# Mutating a helical minibinder against an ImpD family protein

The starting design was a 64-residue minibinder with two helices joined by a long loop, modelled against an ImpD family protein from Pseudomonadota. Every structure and outcome described here was computed, and none was measured.

Target sequence: MAIDMYLKVEGVTGESKDSNHTGWIDINSFSWGASQPGNMSVGGGGGAGKVNFNDLSVNAKIDKAVTAILKNCASGKHLAKVEVSVAKAGGTQVEYTRITLEDVLVTSVQFVGSEHDDTLGVTYAFQASKVKQQYWEQSASGGKGAETSAGWDIKGNKEA

Starting binder sequence: HPPSLRERLIDLLKELLEEFETDEEIFGGQDYEDESEEEKERRRRARQKLWVRQVREEIEELEQ

The two are predicted to dock like this:
Amino acid sequence: MAIDMYLKVEGVTGESKDSNHTGWIDINSFSWGASQPGNMSVGGGGGAGKVNFNDLSVNAKIDKAVTAILKNCASGKHLAKVEVSVAKAGGTQVEYTRITLEDVLVTSVQFVGSEHDDTLGVTYAFQASKVKQQYWEQSASGGKGAETSAGWDIKGNKEA
Amino acid sequence: HPPSLRERLIDLLKELLEEFETDEEIFGGQDYEDESEEEKERRRRARQKLWVRQVREEIEELEQ
Repeated sequence: MAIDMYLKVEGVTGESKDSNHTGWIDINSFSWGASQPGNMSVGGGGGAGKVNFNDLSVNAKIDKAVTAILKNCASGKHLAKVEVSVAKAGGTQVEYTRITLEDVLVTSVQFVGSEHDDTLGVTYAFQASKVKQQYWEQSASGGKGAETSAGWDIKGNKEA
Repeated sequence: HPPSLRERLIDLLKELLEEFETDEEIFGGQDYEDESEEEKERRRRARQKLWVRQVREEIEELEQ
């Protein structure tokens, strides 16, 4: 099963030619996650510390978006929204997960590669005030089915 | 010959470098309200210098 992944950075135009993601950025992989420190030996019923989210890290193909994203990193200005879309490839492309970050800082732009030009890429890292993750089941007809979603206000440390 | 991916990246970074060298206002997002205008300008110039150096170094590394 082939998977297609795309990054959209609001205000930034990439080079993706995919008909559903025109002008997005083609990405090879992403890494994102959350953790909560747990310490049952601390009084008060254990467990709940502040939820920590790792920065969203994406490995992207080099395209014209790189300068705009690096400029945003250098300026320190917050972007309104950054999105990752993950879809199943096939006869009809079907999105099955989407991660949306709001009030976003570009925290890192790292160039990666080897002596061979065909391995040259870039890693972008993003930190946000709010995050939302959506998942869609595949329907019996092959399209989007039932949605499950969760959101978190990271700055406020509360469900959004 | 069509440019390689490395050559494309170098060209893009050189274009960005020119913007960083000529537009100090890019670096104004770090200004603080209680600073004098001289302090704001000094901070912007310091950040500009740092980022210009970093982009130049990256271009040089890619050209090797």

Helix 1 supplied most of the interface. Its Leu5, Leu9, Leu12, Leu13, Leu16 and Phe20 formed a nonpolar stripe running from target Ile62, Leu120 and Phe111 along the target helix that carries Thr67, Leu70, Lys71 and Ala74. Beside this stripe, binder Arg6, Arg8 and Glu19 made salt bridges with target Asp117, Glu15 and Lys71, respectively. Binder Ile26 reached target Lys71 from the loop, while helix 2 contributed Arg47, Trp51 and Glu58.

## 1. Phe20 to Trp and Arg47 to Trp

Binder Phe20 lay against target Lys71 and Ala74, and binder Arg47 hydrogen-bonded to the backbone of that same alanine. With tryptophan at both positions, the design ranked far worse, and the start remained the running best.

The variant could not be placed reliably on the target. Two bulky indoles may have crowded the surface around Ala74, though their effects could not be separated.

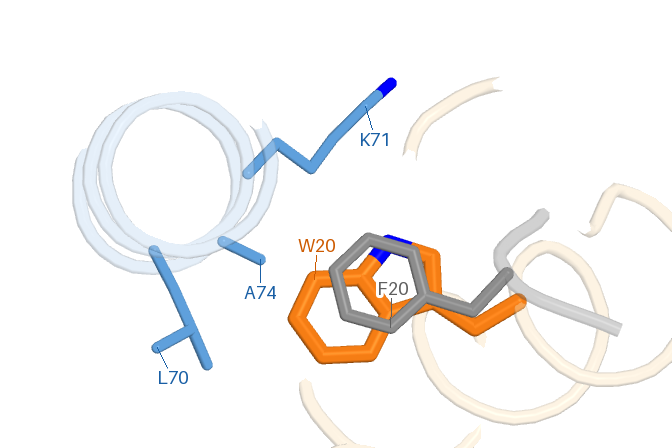
Binder Phe20 to Trp near target Leu70, Lys71 and Ala74, with the old side chain gray, the new one orange and target residues blue. Throughout, dashed lines are the polar contacts of just the one model drawn; the discussion ignores those that don't recur across predictions.

## 2. Leu12 to Met

Leu12, midway along helix 1, touched target Val66 and Thr67. Computed binding went up with methionine, and this variant became the running best.

Met12 kept only the Val66 contact, so the contacts did not explain the gain. A flexible, unbranched nonpolar chain may simply have fitted more comfortably than leucine.

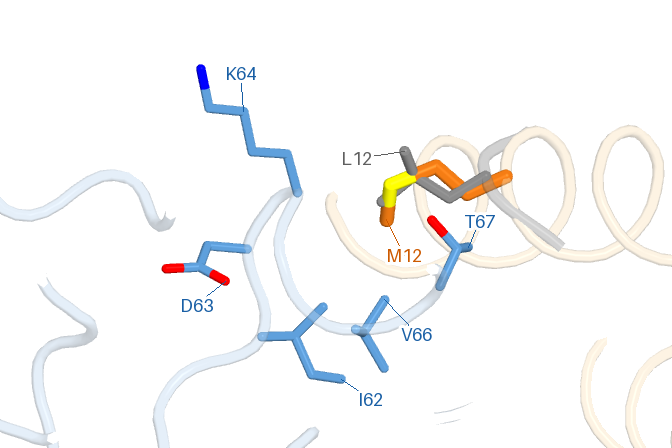
Binder Leu12 to Met beside target Asp63, Lys64, Val66 and Thr67.

## 3. Gln30 to Arg and Trp51 to Val

In the binder loop, Gln30 rested on target Gly76, while Trp51 of helix 2 covered target Leu70, Cys73 and Ala74. The calculation strongly disfavored the pair, which was dropped.

No dependable bound arrangement emerged. Valine is much too small to cover the same surface as tryptophan, which offered a plausible cause, but the new arginine may also have contributed.

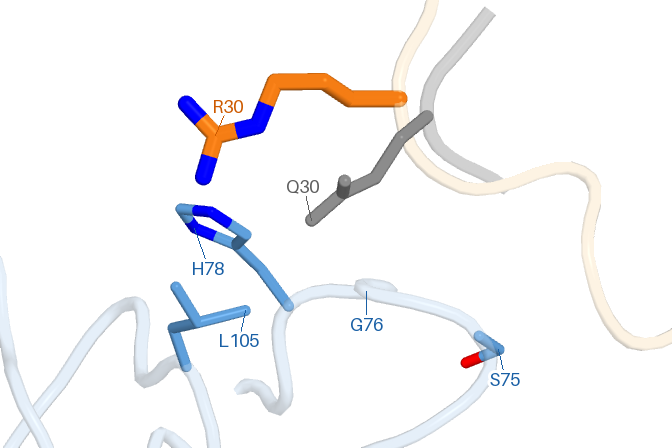
Binder Gln30 to Arg near target Ser75, Gly76, His78 and Leu105.

## 4. Gly29 to Leu and Leu50 to Tyr

Loop residue Gly29 only grazed target Ser75, Gly76 and Lys77, and Leu50 in helix 2 had no lasting contact with the target. The double mutant was superior by the score, and both mutations were carried forward.

Leu29 now leaned on target Lys77, whereas Tyr50 stayed off the interface. Binder Ile26 and Gln30 gained contact with target Ser75, Gln30 also through a backbone hydrogen bond, and binder Arg47 lost its bond to target Ala74. Replacing a flexible glycine may have settled the loop against the target, although neither mutation was tested alone.

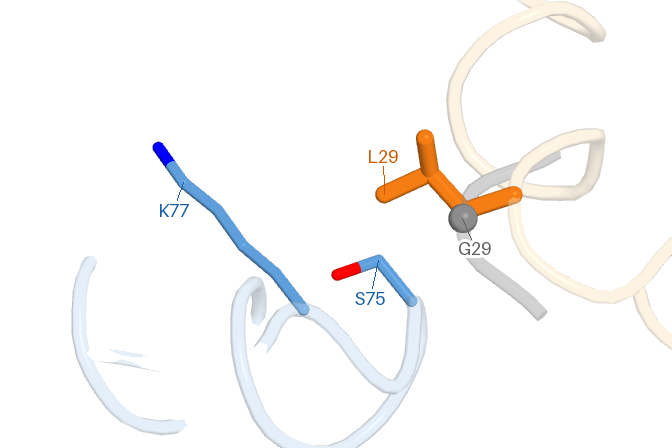
Binder Gly29 to Leu beside target Ser75 and Lys77.

## 5. Leu13 to Asp and Glu58 to Leu

Leu13 in helix 1 lightly brushed target Thr67, Leu70 and Phe111, and Glu58 in helix 2 lay against Phe111. Computed binding fell sharply, leaving the running best unchanged.

The binder no longer had a well-defined position. Putting a short, charged aspartate into the nonpolar stripe was probably costly, but a penalty from Leu58 could not be excluded.

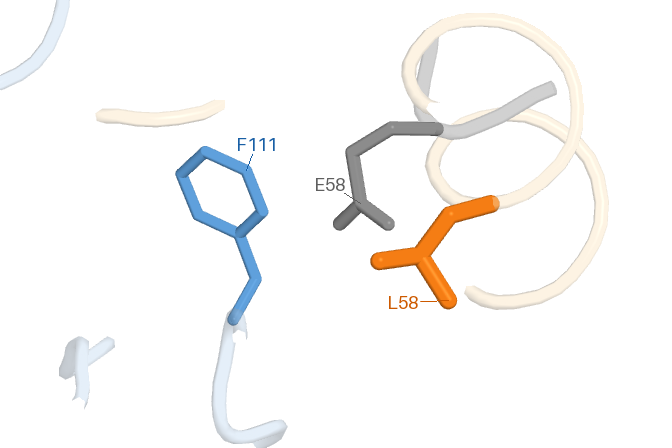
Binder Glu58 to Leu near target Phe111, with the variant laid onto the earlier design's pose.

## 6. Ser4 to Thr and Gln30 to Phe

Ser4, just ahead of helix 1, hydrogen-bonded to target Asp117. Binder Gln30 bonded to the backbone of target Ala74 and Ser75 and touched Ser75 and Gly76. This step ranked about level with the running best and was not kept.

Thr4 preserved the hydroxyl and its bond. Phe30 retained only the Gly76 contact, while binder Arg47 regained its bond to Ala74, perhaps offsetting the loss.

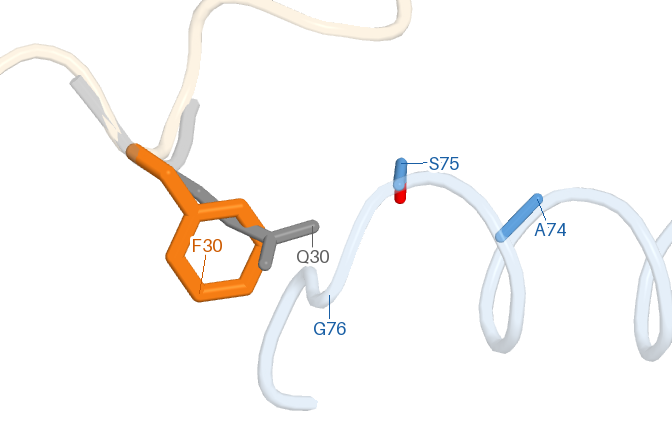
Binder Gln30 to Phe beside target Ala74, Ser75 and Gly76.

## 7. Leu5 to Gly and Glu19 to Asp

At the start of helix 1, Leu5 sat against target Ile62, Asp118 and Leu120. Farther along, Glu19 lay beside target Lys71 and paired with its charge. These mutations were predicted to diminish binding and were discarded.

Gly5 scarcely reached target Asp117 and Leu120, and binder Arg6 lost contact with Leu120. Asp19 kept the salt bridge without the packing. Both replacements offer less surface and are poorer helix formers, so either could have hurt.

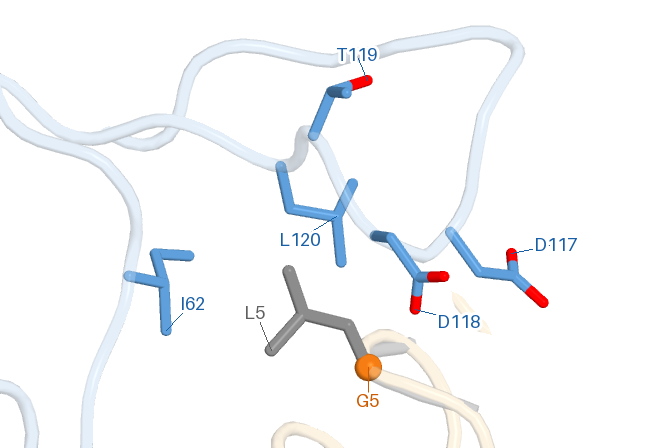
Binder Leu5 to Gly near target Ile62, Asp117, Asp118 and Leu120.

## 8. Glu41 to Lys

Glu41 in helix 2 had no persistent partner on the target. Reversing its charge left computed binding essentially unchanged, and the running best stood.

Lys41 found no partner either, suggesting that charge mattered little this far from the interface.

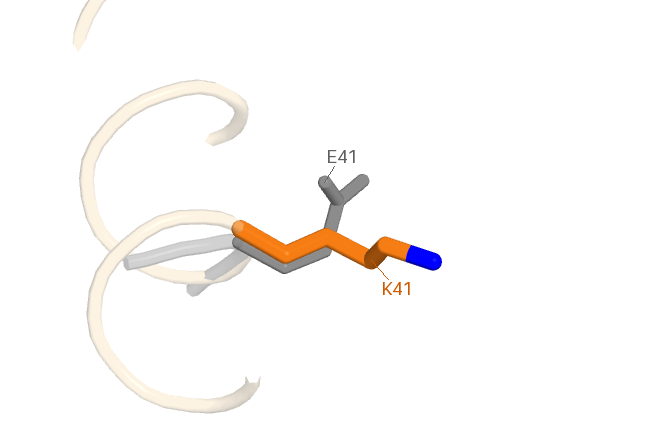
Binder Glu41 to Lys, with no target residue close enough to be drawn.

## 9. Leu5 to Val and Gln54 to Trp

Binder Leu5 still contacted target Ile62, Asp118 and Leu120, whereas Gln54 in helix 2 did not steadily engage the target. The calculation favored this combination, making it the running best.

Val5 kept only the Ile62 contact, but Trp54 spread over target Leu70 and Phe111. Binder Met12 gained target Asp63 and Thr67, and binder Leu62 reached target Leu120. The indole plausibly gave helix 2 a larger share of the nonpolar patch, though its contribution was not isolated from that of valine.

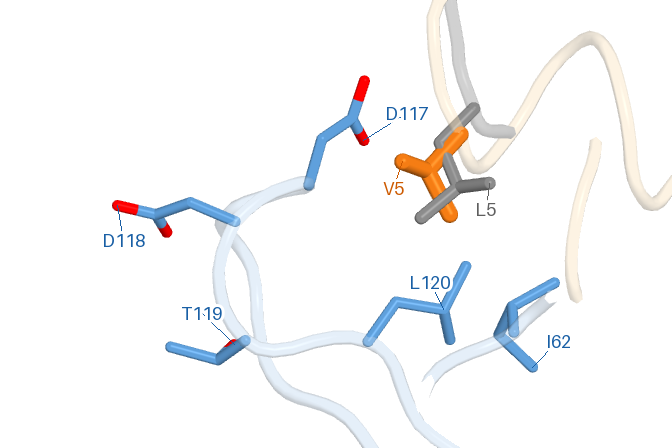
Binder Leu5 to Val near target Ile62, Asp118 and Leu120.

## 10. Met12 to Glu and Trp51 to Asn

Binder Met12 now lay along target Asp63, Lys64 and Thr67, and binder Trp51 covered target Cys73 and Ala74. The variant was far inferior by the score and was set aside.

Glu12 touched only Thr67, and Asn51 only Ala74. Binder Ser4 and Arg6 lost their hydrogen bonds to target Asp117 and Ser114, and binder Val5 left target Ile62. Reduced nonpolar coverage and a negative charge near Asp63 were both possible causes.

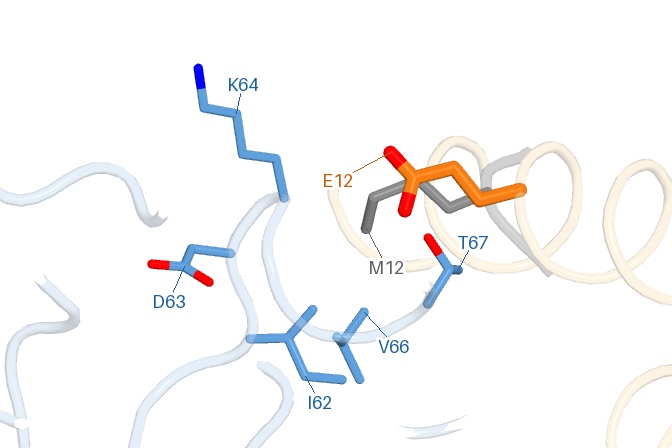
Binder Met12 to Glu beside target Asp63, Lys64 and Thr67.

## 11. Leu13 to Gln and Glu58 to Lys

Binder Leu13 and Glu58 met target Phe111 from different helices. With both replaced, the design ranked worse, so neither mutation was retained.

Gln13 and Lys58 still touched Phe111, but binder Met12 lost target Thr67 and binder Leu62 lost target Leu120. As in step 5, a polar residue at position 13 may have suited its nonpolar surroundings poorly, although position 58 changed on both occasions.

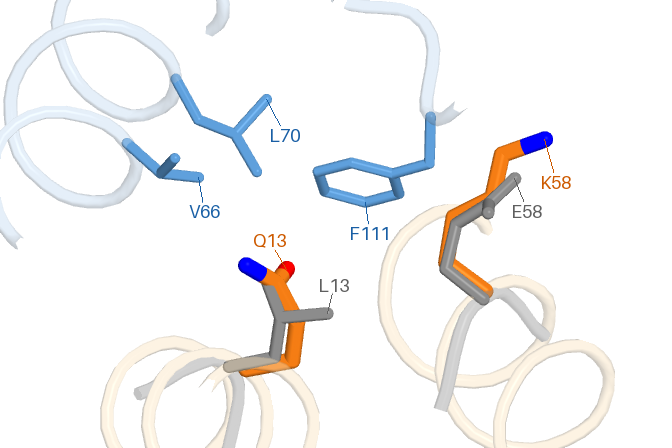
Binder Leu13 to Gln and Glu58 to Lys near target Val66, Leu70 and Phe111.

## 12. Met12 to Arg and Gln30 to Gly

Binder Met12 contacted target Asp63, Lys64 and Thr67, while binder Gln30 rested on target Ser75 and Gly76 and bonded to the Ser75 backbone. Computed binding went down, and the pair was not adopted.

Arg12 touched only Lys64, and Gly30 made no stable contact. The salt bridge from binder Arg8 to target Glu15 also disappeared, and new contacts from binder Leu9, Leu16 and Arg47 apparently did not compensate. A positive charge beside Lys64, a looser loop, or both could have been responsible.

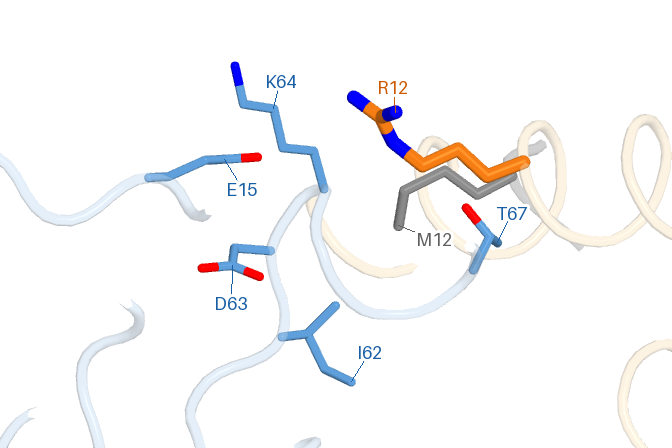
Binder Met12 to Arg near target Glu15, Asp63, Lys64 and Thr67.

## 13. Glu19 to Leu and Trp51 to Phe

Binder Glu19 formed a salt bridge with target Lys71, and binder Trp51 lay over target Cys73 and Ala74. A large drop in binding was predicted, and the running best was retained.

Leu19 still touched Lys71 but could not pair with its charge, while the smaller Phe51 ring reached only Ala74. Binder Arg47 recovered its bond to Ala74, seemingly too little to balance these losses.

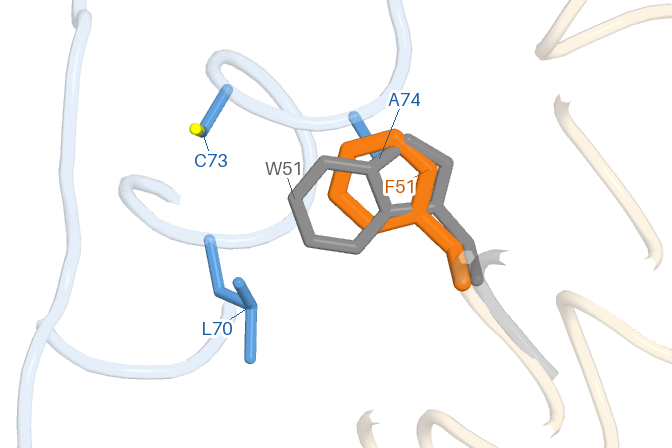
Binder Trp51 to Phe beside target Leu70, Cys73 and Ala74.

## 14. Ile26 to Tyr

Ile26 in the binder loop nestled against target Lys71 and Ser75. Tyrosine was disfavored by the calculation, so isoleucine stayed.

Tyr26 kept only Lys71. Binder Leu16 traded target Thr67 for Lys71, and the distant binder residues Ser4 and Arg6 lost their hydrogen bonds. The larger ring may have nudged all of helix 1 out of position.

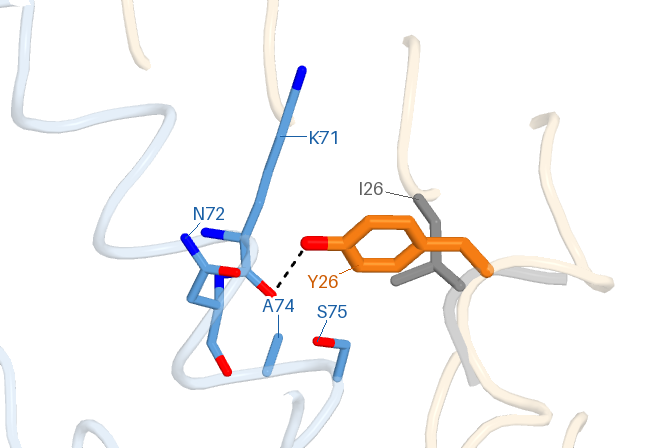
Binder Ile26 to Tyr near target Lys71, Asn72, Ala74 and Ser75.

## 15. Arg8 to Asn and Trp51 to Tyr

Arg8 in helix 1 paired with target Glu15, and binder Trp51 contacted target Cys73 and Ala74. This step ranked far worse and was not carried forward.

Asn8 lost the salt bridge, Tyr51 touched only Ala74, and binder Met12 lost target Asp63. Every variant lacking Trp51 had fared much worse, suggesting that the full indole mattered, although each carried a second mutation.

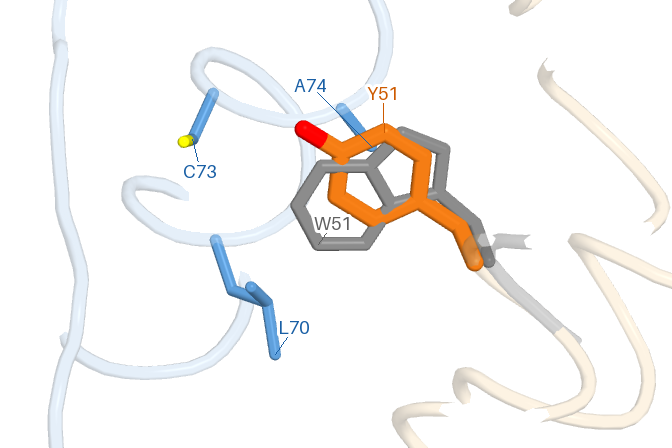
Binder Trp51 to Tyr beside target Leu70, Cys73 and Ala74.

## 16. Phe20 to Asn

Phe20, late in helix 1, rested on target Lys71 and Ala74. Asparagine made the design far inferior by the score, and phenylalanine was kept.

No reliable placement on the target was found. A small polar amide probably could not replace the ring's packing against the alanine and the lysine's hydrocarbon stem.

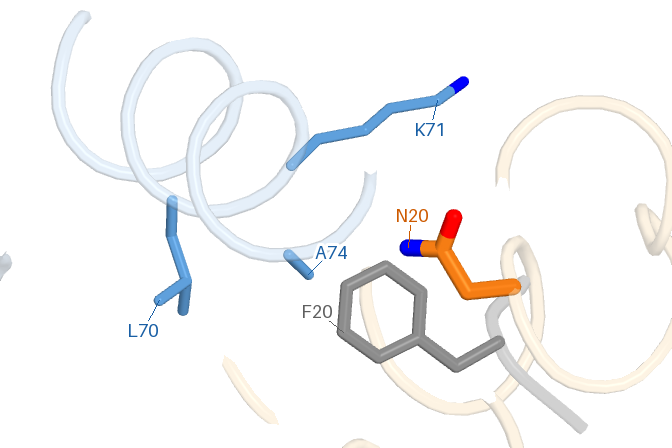
Binder Phe20 to Asn near target Leu70, Lys71 and Ala74.

## The final design and what the target wants

The overall best came from step 9 and carried Leu5 to Val, Leu12 to Met, Gly29 to Leu, Leu50 to Tyr and Gln54 to Trp. It ranked far better than the start, with a confidently predicted interface.

Final binder sequence: HPPSVRERLIDMLKELLEEFETDEEIFGLQDYEDESEEEKERRRRARQKYWVRWVREEIEELEQ

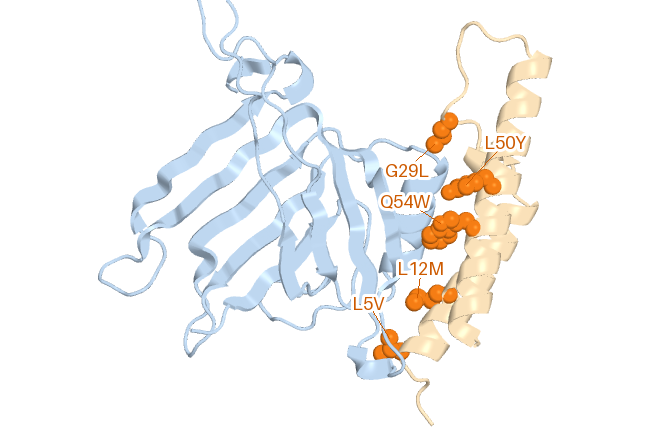
The final complex, with the target pale blue, the binder pale orange and side chains that differ from the start as orange spheres.

The predictions favored a nonpolar face on helix 1, made of Val5, Leu9, Met12, Leu13, Leu16 and Phe20 and extending from target Ile62 and Phe111 to Ala74. Single mutations supported Met12 and Phe20 most directly. On helix 2, the favored design placed Trp51 over target Cys73 and Ala74, and Trp54 over target Leu70 and Phe111. In the loop, it used aliphatic Ile26 and Leu29, with the Gln30 amide bonding to the target backbone. Around the edge, binder Arg6, Arg8 and Glu19 complemented target Asp117, Glu15 and Lys71.

The predictions argued against a small polar residue at binder position 20 and a bulky ring at 26. Less certainly, since these changes came in pairs, they disfavored charge at 12, polarity at 13, glycine at 5, anything smaller than tryptophan at 51, tryptophans at both 20 and 47, and removal of the edge salt bridges.